Changing a minibinder against an NlpC/P60 domain protein

The target is an NlpC/P60 domain-containing protein from Eurotiomycetidae.

Target sequence, possibly a single domain: MKLLIAALFTTLASARTLHARNSTVGQQILDTALTASGVPYAWGGGDCAGPTGDQPPYDYGDVGYDCSGLVCWAVCQVTGRDLFTEGLRVTSSMYCADEATLGYKKYPYEERQAGDAVFFGGECSCADSSSIHHVGLMMDSGDRMWNAPNDRVNAVQENSIEGFGETPCPYVIRFT

Starting binder: QYTMKDLQDKAKRFLSALDKFPDFRKEQEAKFRAAVAAGDKEALQQVVKELHDFMRANRDDIPDSGFQ

In silico complex, binder last:
Amino acid sequence: MKLLIAALFTTLASARTLHARNSTVGQQILDTALTASGVPYAWGGGDCAGPTGDQPPYDYGDVGYDCSGLVCWAVCQVTGRDLFTEGLRVTSSMYCADEATLGYKKYPYEERQAGDAVFFGGECSCADSSSIHHVGLMMDSGDRMWNAPNDRVNAVQENSIEGFGETPCPYVIRFT
Amino acid sequence: QYTMKDLQDKAKRFLSALDKFPDFRKEQEAKFRAAVAAGDKEALQQVVKELHDFMRANRDDIPDSGFQ
């Protein structure tokens, strides 16, 4: 005439603990790049270790990141891979590398998610790669990107893609 | 640092931003073509520098997209 008490602990807390520290590589890259908020712009600025002086032929005496230097720094900090030494330093070289050379997959821009590298220049034809001139990191699947915009703004910051005034390239790079 | 290909892409990008300065663009296009034809990386770096210095000095007449 007594109820059986199945005193069973819940596993919800255990499952939550197991998931607490597992962000994607892309999210880790974005989180790293977010720590560079307000860092000035420098033409050719940024390497695996952090902000640098501007690079030849530039000689303005600036210290900071350019758009692709921020991305390469964040990728290096998270993965240890130094894109600079592999010839993937500038936006056009990064965007136009085949996936075997790049080591990352490209996805349609419409499939973008946080941590993806988004590129700019309109058609972004690799037959004439000079149109590809800017890169940022998607902050979400929407309209927010993290980037070093230019030397006039002179600060790593968030920008709206719609408000940026240029058409995104048709592909993003996902750092998985 | 920058490869010949990277410098060519930069020079082409900067030249495309000079619609308001057709005489300067024409002069620099000639230097660009000569540097490329010679495979002269140092001359090409100088073209990139001269283009970018000119654009910064005339900032109000250059689209922001030319600086990205």

All structures and binding effects here are computed predictions, not laboratory measurements.

1. Q: In binder helix 1, D9 hydrogen-bonds to target S92 and S129, and R13 to target H133. Binder K49 (helix 3) and R59 (loop) form salt bridges with target D59 and D151, respectively. What do D9→Q, R13→L, K49→E and R59→Q do? A: Predicted affinity falls sharply, and no reliable pose emerges. Disturbing so many polar pairings is probably too costly.

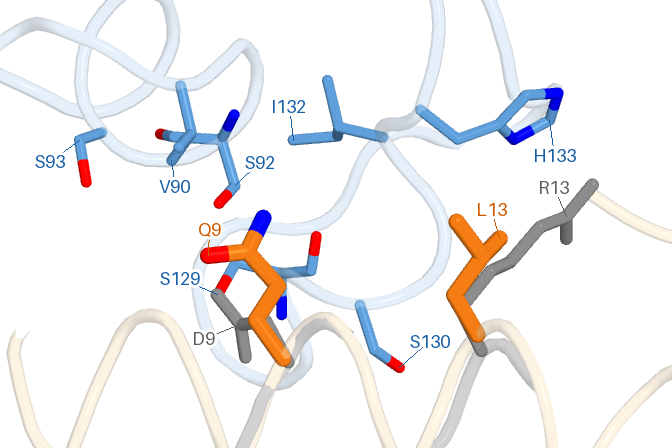
R13→L and D9→Q overlaid on the incumbent's pose, with old side chains gray, new ones orange, and target residues, including S92, S129 and H133, blue. In every panel, a dashed line is a polar contact in that particular model; the text follows the consensus of the predictions, so the two can differ.

2. Q: Binder K12 touches target S130, H52 (helix 3) meets target W43, Y58 and Y60, R59 pairs with target D151, and terminal Q68 rests against target H134 and F164. What follows K12→H, H52→F, R59→H and Q68→E? A: The predicted effect is strongly negative. F52 keeps its aromatic neighbours, but H59 loses the salt bridge and E68 approaches target E166, suggesting poorer charge matching.

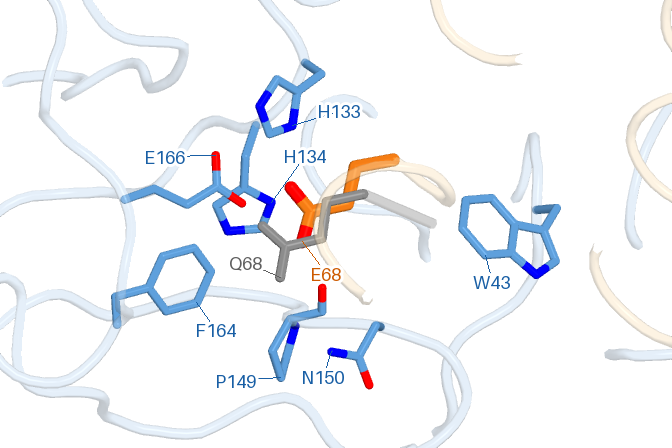
Q68→E beside target H133, H134, F164 and E166.

3. Q: Binder D9 holds the target serines, loop residues R59 and D64 pair with target D151 and R152, and Q68 touches target F164. How do D9→Y, R59→E, D64→E and Q68→E fare? A: Predicted affinity decreases greatly. E59 gains a bridge to target R152, but E64 loses one. Y9's missing hydrogen bonds and E68's nearness to target E166 may add to the cost.

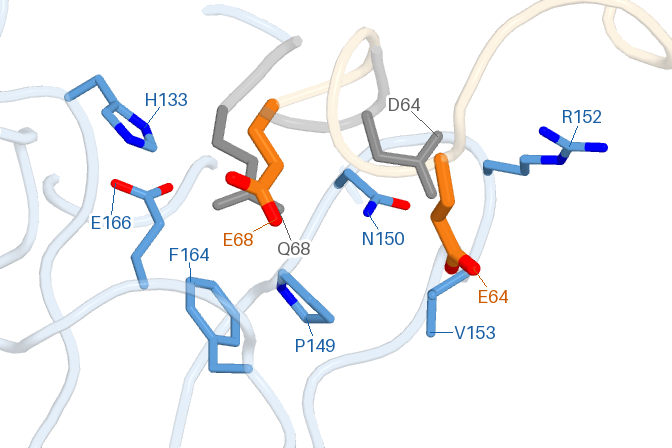
Q68→E and D64→E with target H133, R152 and E166.

4. Q: Binder Y2, in the opening loop, lies against target P56, P57, Y58 and V90, and D6 hydrogen-bonds to target S93. K10 and Q45 only graze the target. What about Y2→W, D6→M, K10→L and Q45→S? A: The mutant is predicted to be deleterious. W2 and M6 both reach target R89 and V90, perhaps a poor exchange for the old ring packing and serine bond.

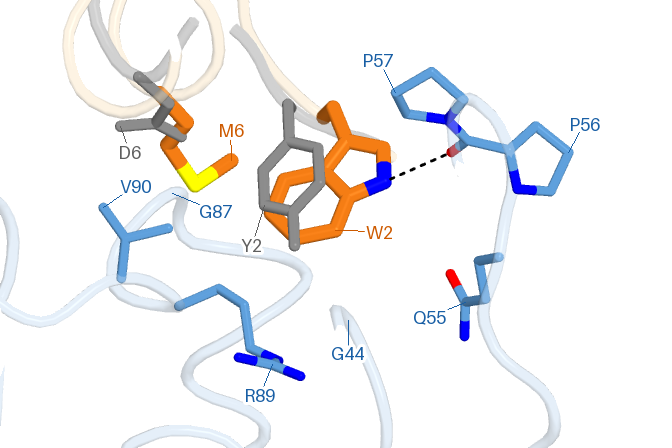
Y2→W and D6→M near target P56, R89 and V90.

5. Q: Binder Y2 covers that same patch, while K12 and R13 touch target S130 and H133. What comes of Y2→F, K12→T and R13→Q? A: The changes are predicted to be neutral and are not kept. F2 retains much of the packing, and T12 and Q13 keep their partners, suggesting that the hydroxyl and both charges are dispensable.

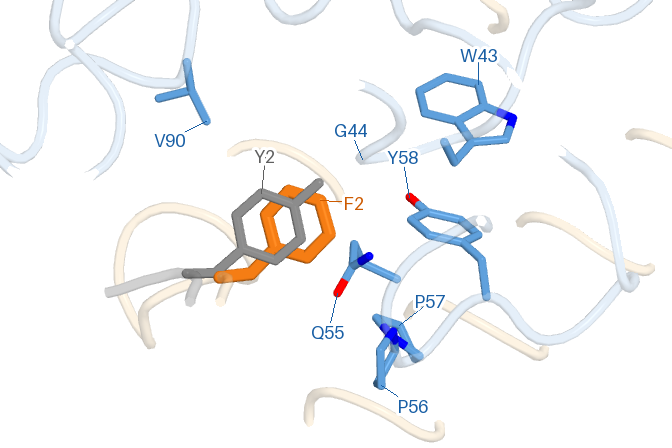
Y2→F among target G44, P56, Y58 and V90.

6. Q: Binder K5 and D9 hydrogen-bond to target S129, and R56 (helix 3) bridges target D62 and D151. What do K5→I, D9→T and R56→W bring? A: Predicted affinity falls. I5 loses contact, T9 bonds only to target S129, and W56 leans on target D151 and R152. Packing apparently cannot replace the lost polar links.

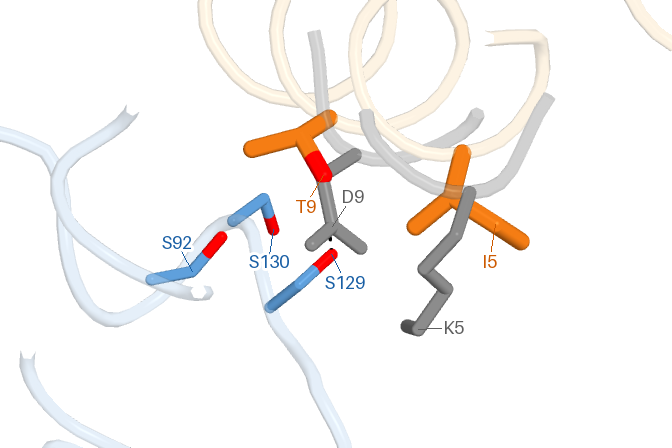
D9→T and K5→I with target S92, S129 and S130.

7. Q: Binder Q45 (helix 3) brushes target P57, while in the tail D64 pairs with target R152 and S65 touches target E166. How do Q45→I, D64→S and S65→E compare? A: The predicted effect is negative. I45 settles against the proline, but S64 loses the salt bridge and E65 puts one acid beside another, both plausible costs.

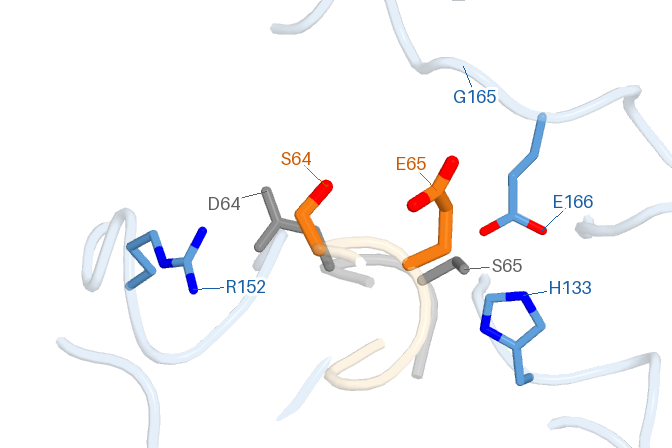
S65→E and D64→S near target R152 and E166.

8. Q: Binder K49 and R59 pair with target acids, and tail residues S65 and F67 touch target E166 and W43. What happens with K49→H, R59→E, S65→E and F67→I? A: Predicted affinity falls steeply, leaving no dependable pose. Placing acids near target D151 and E166 may cause repulsion.

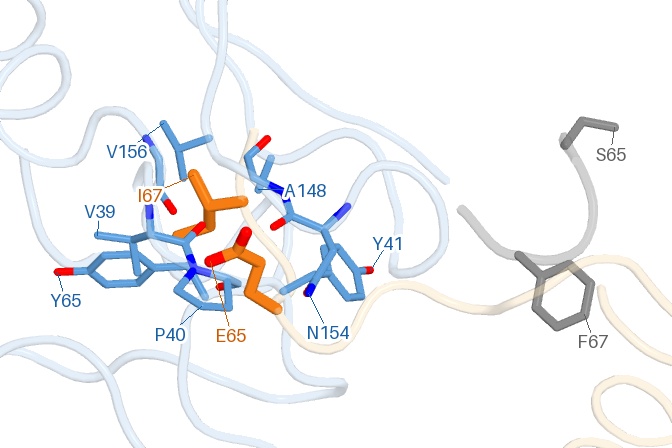
S65→E and F67→I overlaid on the incumbent's pose, with target Y41, Y65 and N154.

9. Q: Binder Y2 sits against target Y58 and V90, which K10 only skims, and S65 meets target E166. What results from Y2→G, K10→I and S65→R? A: The mutant is predicted to be highly deleterious and cannot be placed with confidence. Removing the ring at position 2 is one likely contributor.

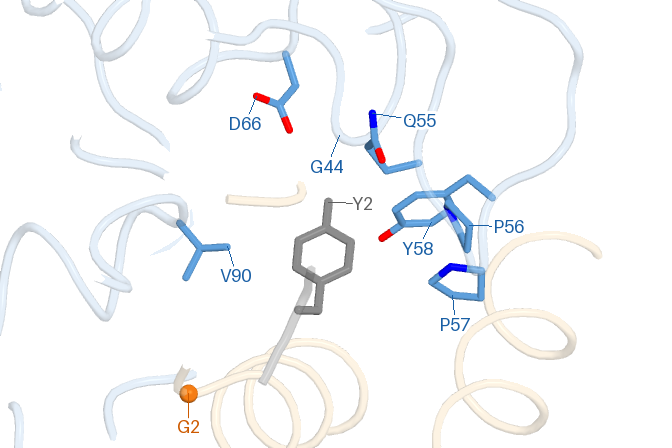
Y2→G overlaid on the incumbent's pose, near target P57, Y58 and V90.

10. Q: Binder D6 and D9 hydrogen-bond to target serines, and Q68 touches target H134 and F164. What about D6→S, D9→F and Q68→E? A: Predicted affinity decreases sharply, and the pose is uncertain. Phenylalanine cannot reproduce aspartate's hydrogen bonds, which may be part of the reason.

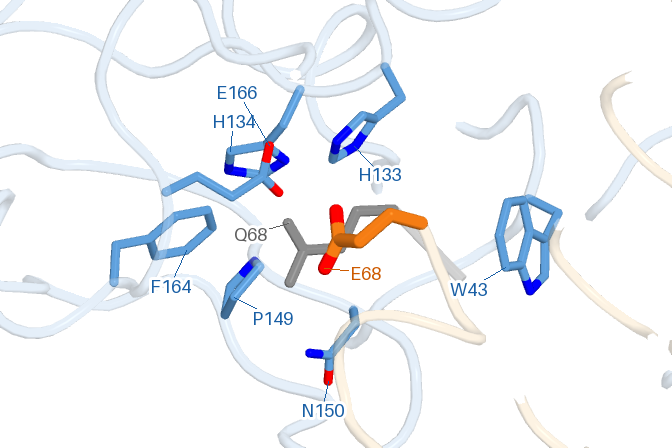
Q68→E with target H134, F164 and E166.

11. Q: Binder L7 (helix 1) and Q45 graze target P57, and K49 pairs with target D59. How do L7→I, Q45→E and K49→H fare? A: Predicted affinity decreases. H49 hydrogen-bonds to target P57 and Y60, but the lost salt bridge and reduced packing by binder Y2 probably outweigh this.

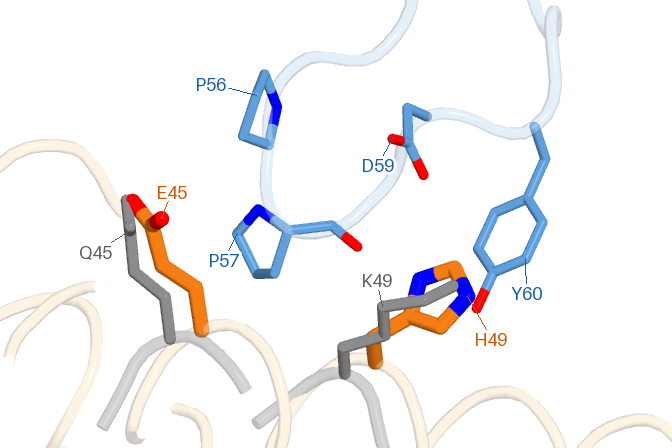
K49→H and Q45→E beside target P57, D59 and Y60.

12. Q: Binder D9 bonds to target serines, H52 and F67 touch target W43, and R56 bridges target acids. What follows D9→N, H52→F, R56→Y and F67→K? A: The predicted effect is large and negative, with no trustworthy pose. Losing the charges at 9 and 56 or the ring at 67 could each contribute.

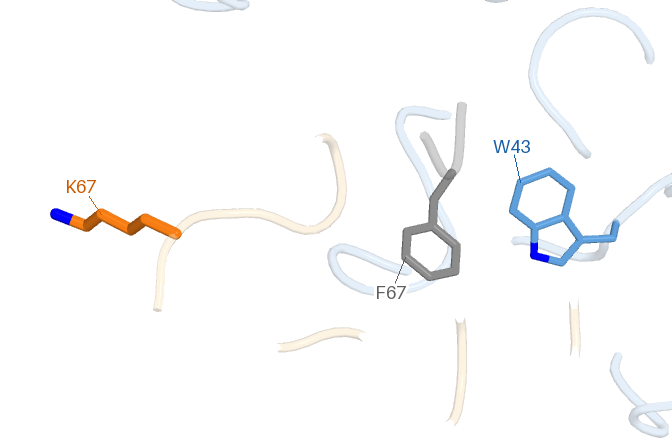
F67→K overlaid on the incumbent's pose, beside target W43.

13. Q: Binder R13 bonds to target H133, and H52 meets target W43, Y58 and Y60. K26 (helix 2) and I62 (loop) have no lasting target partners. What do R13→F, K26→A, H52→F and I62→F do? A: Predicted affinity rises, and this mutant replaces the starting design as the incumbent. F13 and F52 keep the packing without the hydrogen bonds, while A26 and F62 stay off the target. The contacts do not explain the gain.

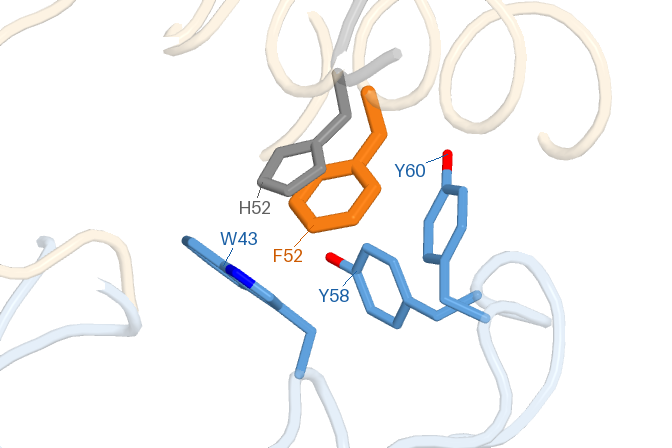
H52→F among target W43, Y58 and Y60.

14. Q: The incumbent's Q1 touches target F84, D9 holds the target serines, and F67 brushes target W43 and H133. What comes of Q1→L, D9→I and F67→H? A: Predicted affinity falls greatly, and no convincing pose remains. Isoleucine's inability to bond to the serines is a likely factor.

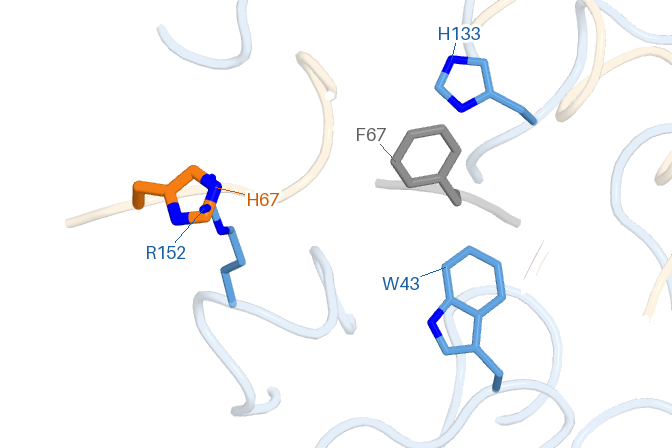
F67→H overlaid on the incumbent's pose, with target W43, H133 and R152.

15. Q: Binder F13 and the G66 backbone contact target H133, F52 meets the target aromatics, and M55 (helix 3) grazes target W43. What about F13→R, F52→H, M55→L and G66→V? A: Predicted affinity holds about level, so the incumbent stays. H52 regains its bond to target Y60, while V66 loses the backbone bond. Either these effects offset each other, or the two phenylalanines contribute little to the earlier gain.

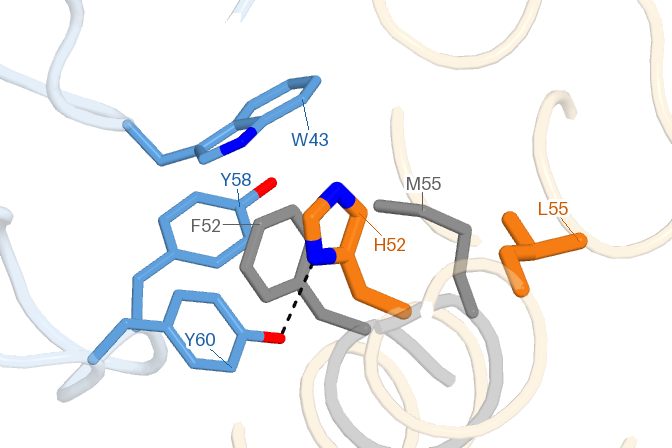
F52→H and M55→L near target W43, Y58 and Y60.

16. Q: Binder F13 touches target H133, while K49, R56 and R59 pair with target D59, D62 and D151. How do F13→Y, K49→M, R56→Y and R59→H compare? A: They are predicted to be strongly deleterious, and the binder's placement is unresolved. Stripping positive charge from a face that meets acids is the probable cause.

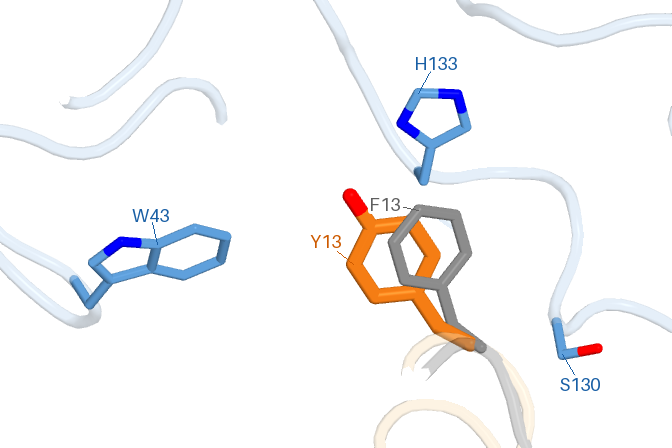
F13→Y overlaid on the incumbent's pose, with target W43, S130 and H133.

17. Q: Binder F52 meets the target aromatics, D53 bonds to target Y60 close to target D59, and G66 bonds to target H133. What happens with F52→L, D53→N and G66→K? A: Predicted affinity increases, making this the incumbent. L52 keeps all three aromatic partners, N53 still bonds to target Y60, and K66 only brushes target W43. Binder R56 also regains its bridge to target D151. Relief of repulsion at position 53 is a plausible reason, though no mutant isolates it.

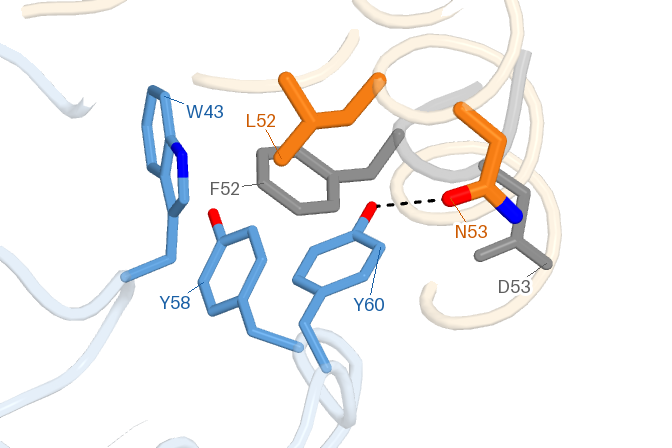
F52→L and D53→N with target W43, Y58 and Y60.

18. Q: Binder K49, R59 and D64 pair with target D59, D151 and R152, and L52 sits among the target aromatics. What do K49→H, L52→E, R59→K and D64→F bring? A: The predicted effect is strongly negative, and the binder adopts a different pose. E52 moves to target P56, K59 to target P57 and Y58, and F64 into the area around target W43. A charge in the aromatic patch, together with broken salt bridges, probably disfavors the earlier arrangement.

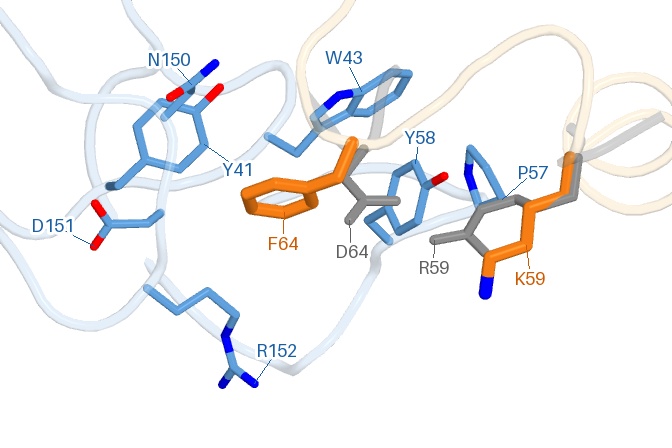
D64→F and R59→K with target Y41, W43, Y58 and R152, the incumbent overlaid on the mutant's pose.

The best design is mutant 17, which carries R13→F, K26→A, H52→L, D53→N, I62→F and G66→K. Its predicted affinity is far above that of the start, and its interface is modelled with confidence.

Final binder: QYTMKDLQDKAKFFLSALDKFPDFRAEQEAKFRAAVAAGDKEALQQVVKELLNFMRANRDDFPDSKFQ

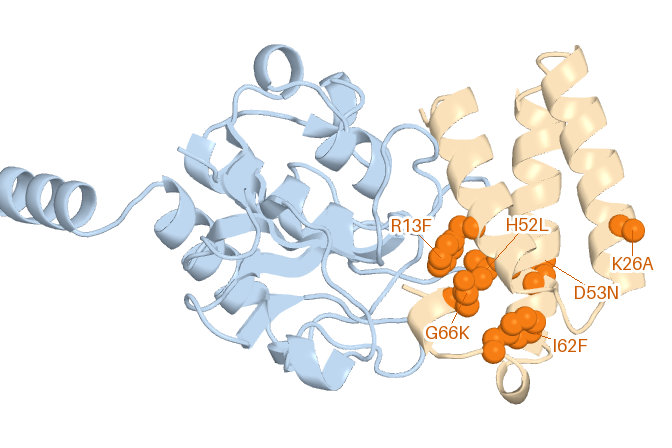
The final complex, with the target pale blue, the binder pale orange and side chains that differ from the start as orange spheres.

Because the changes always come in groups, the preferences of single positions are inferences. Near the binder's N-terminus, the predictions favor tyrosine or phenylalanine at 2, against target Y58 and V90, and the polar K5, D6 and D9 facing the target serines. Position 13 tolerates arginine, glutamine or phenylalanine against target H133.

In helix 3, they favor an uncharged side chain such as leucine at 52, among target W43, Y58 and Y60, and a neutral hydrogen-bonding residue at 53. Around these, binder K49, R56 and R59 match target D59 and D151, while binder D60 and D64 match target R152. In the tail, binder F67 rests on target W43, and binder Q68 on target H134 and F164.

The predictions argue against replacing binder D9 or F67, giving up the salt-bridging side chains, putting an acid at 52, or adding acids at 65 and 68 near target E166.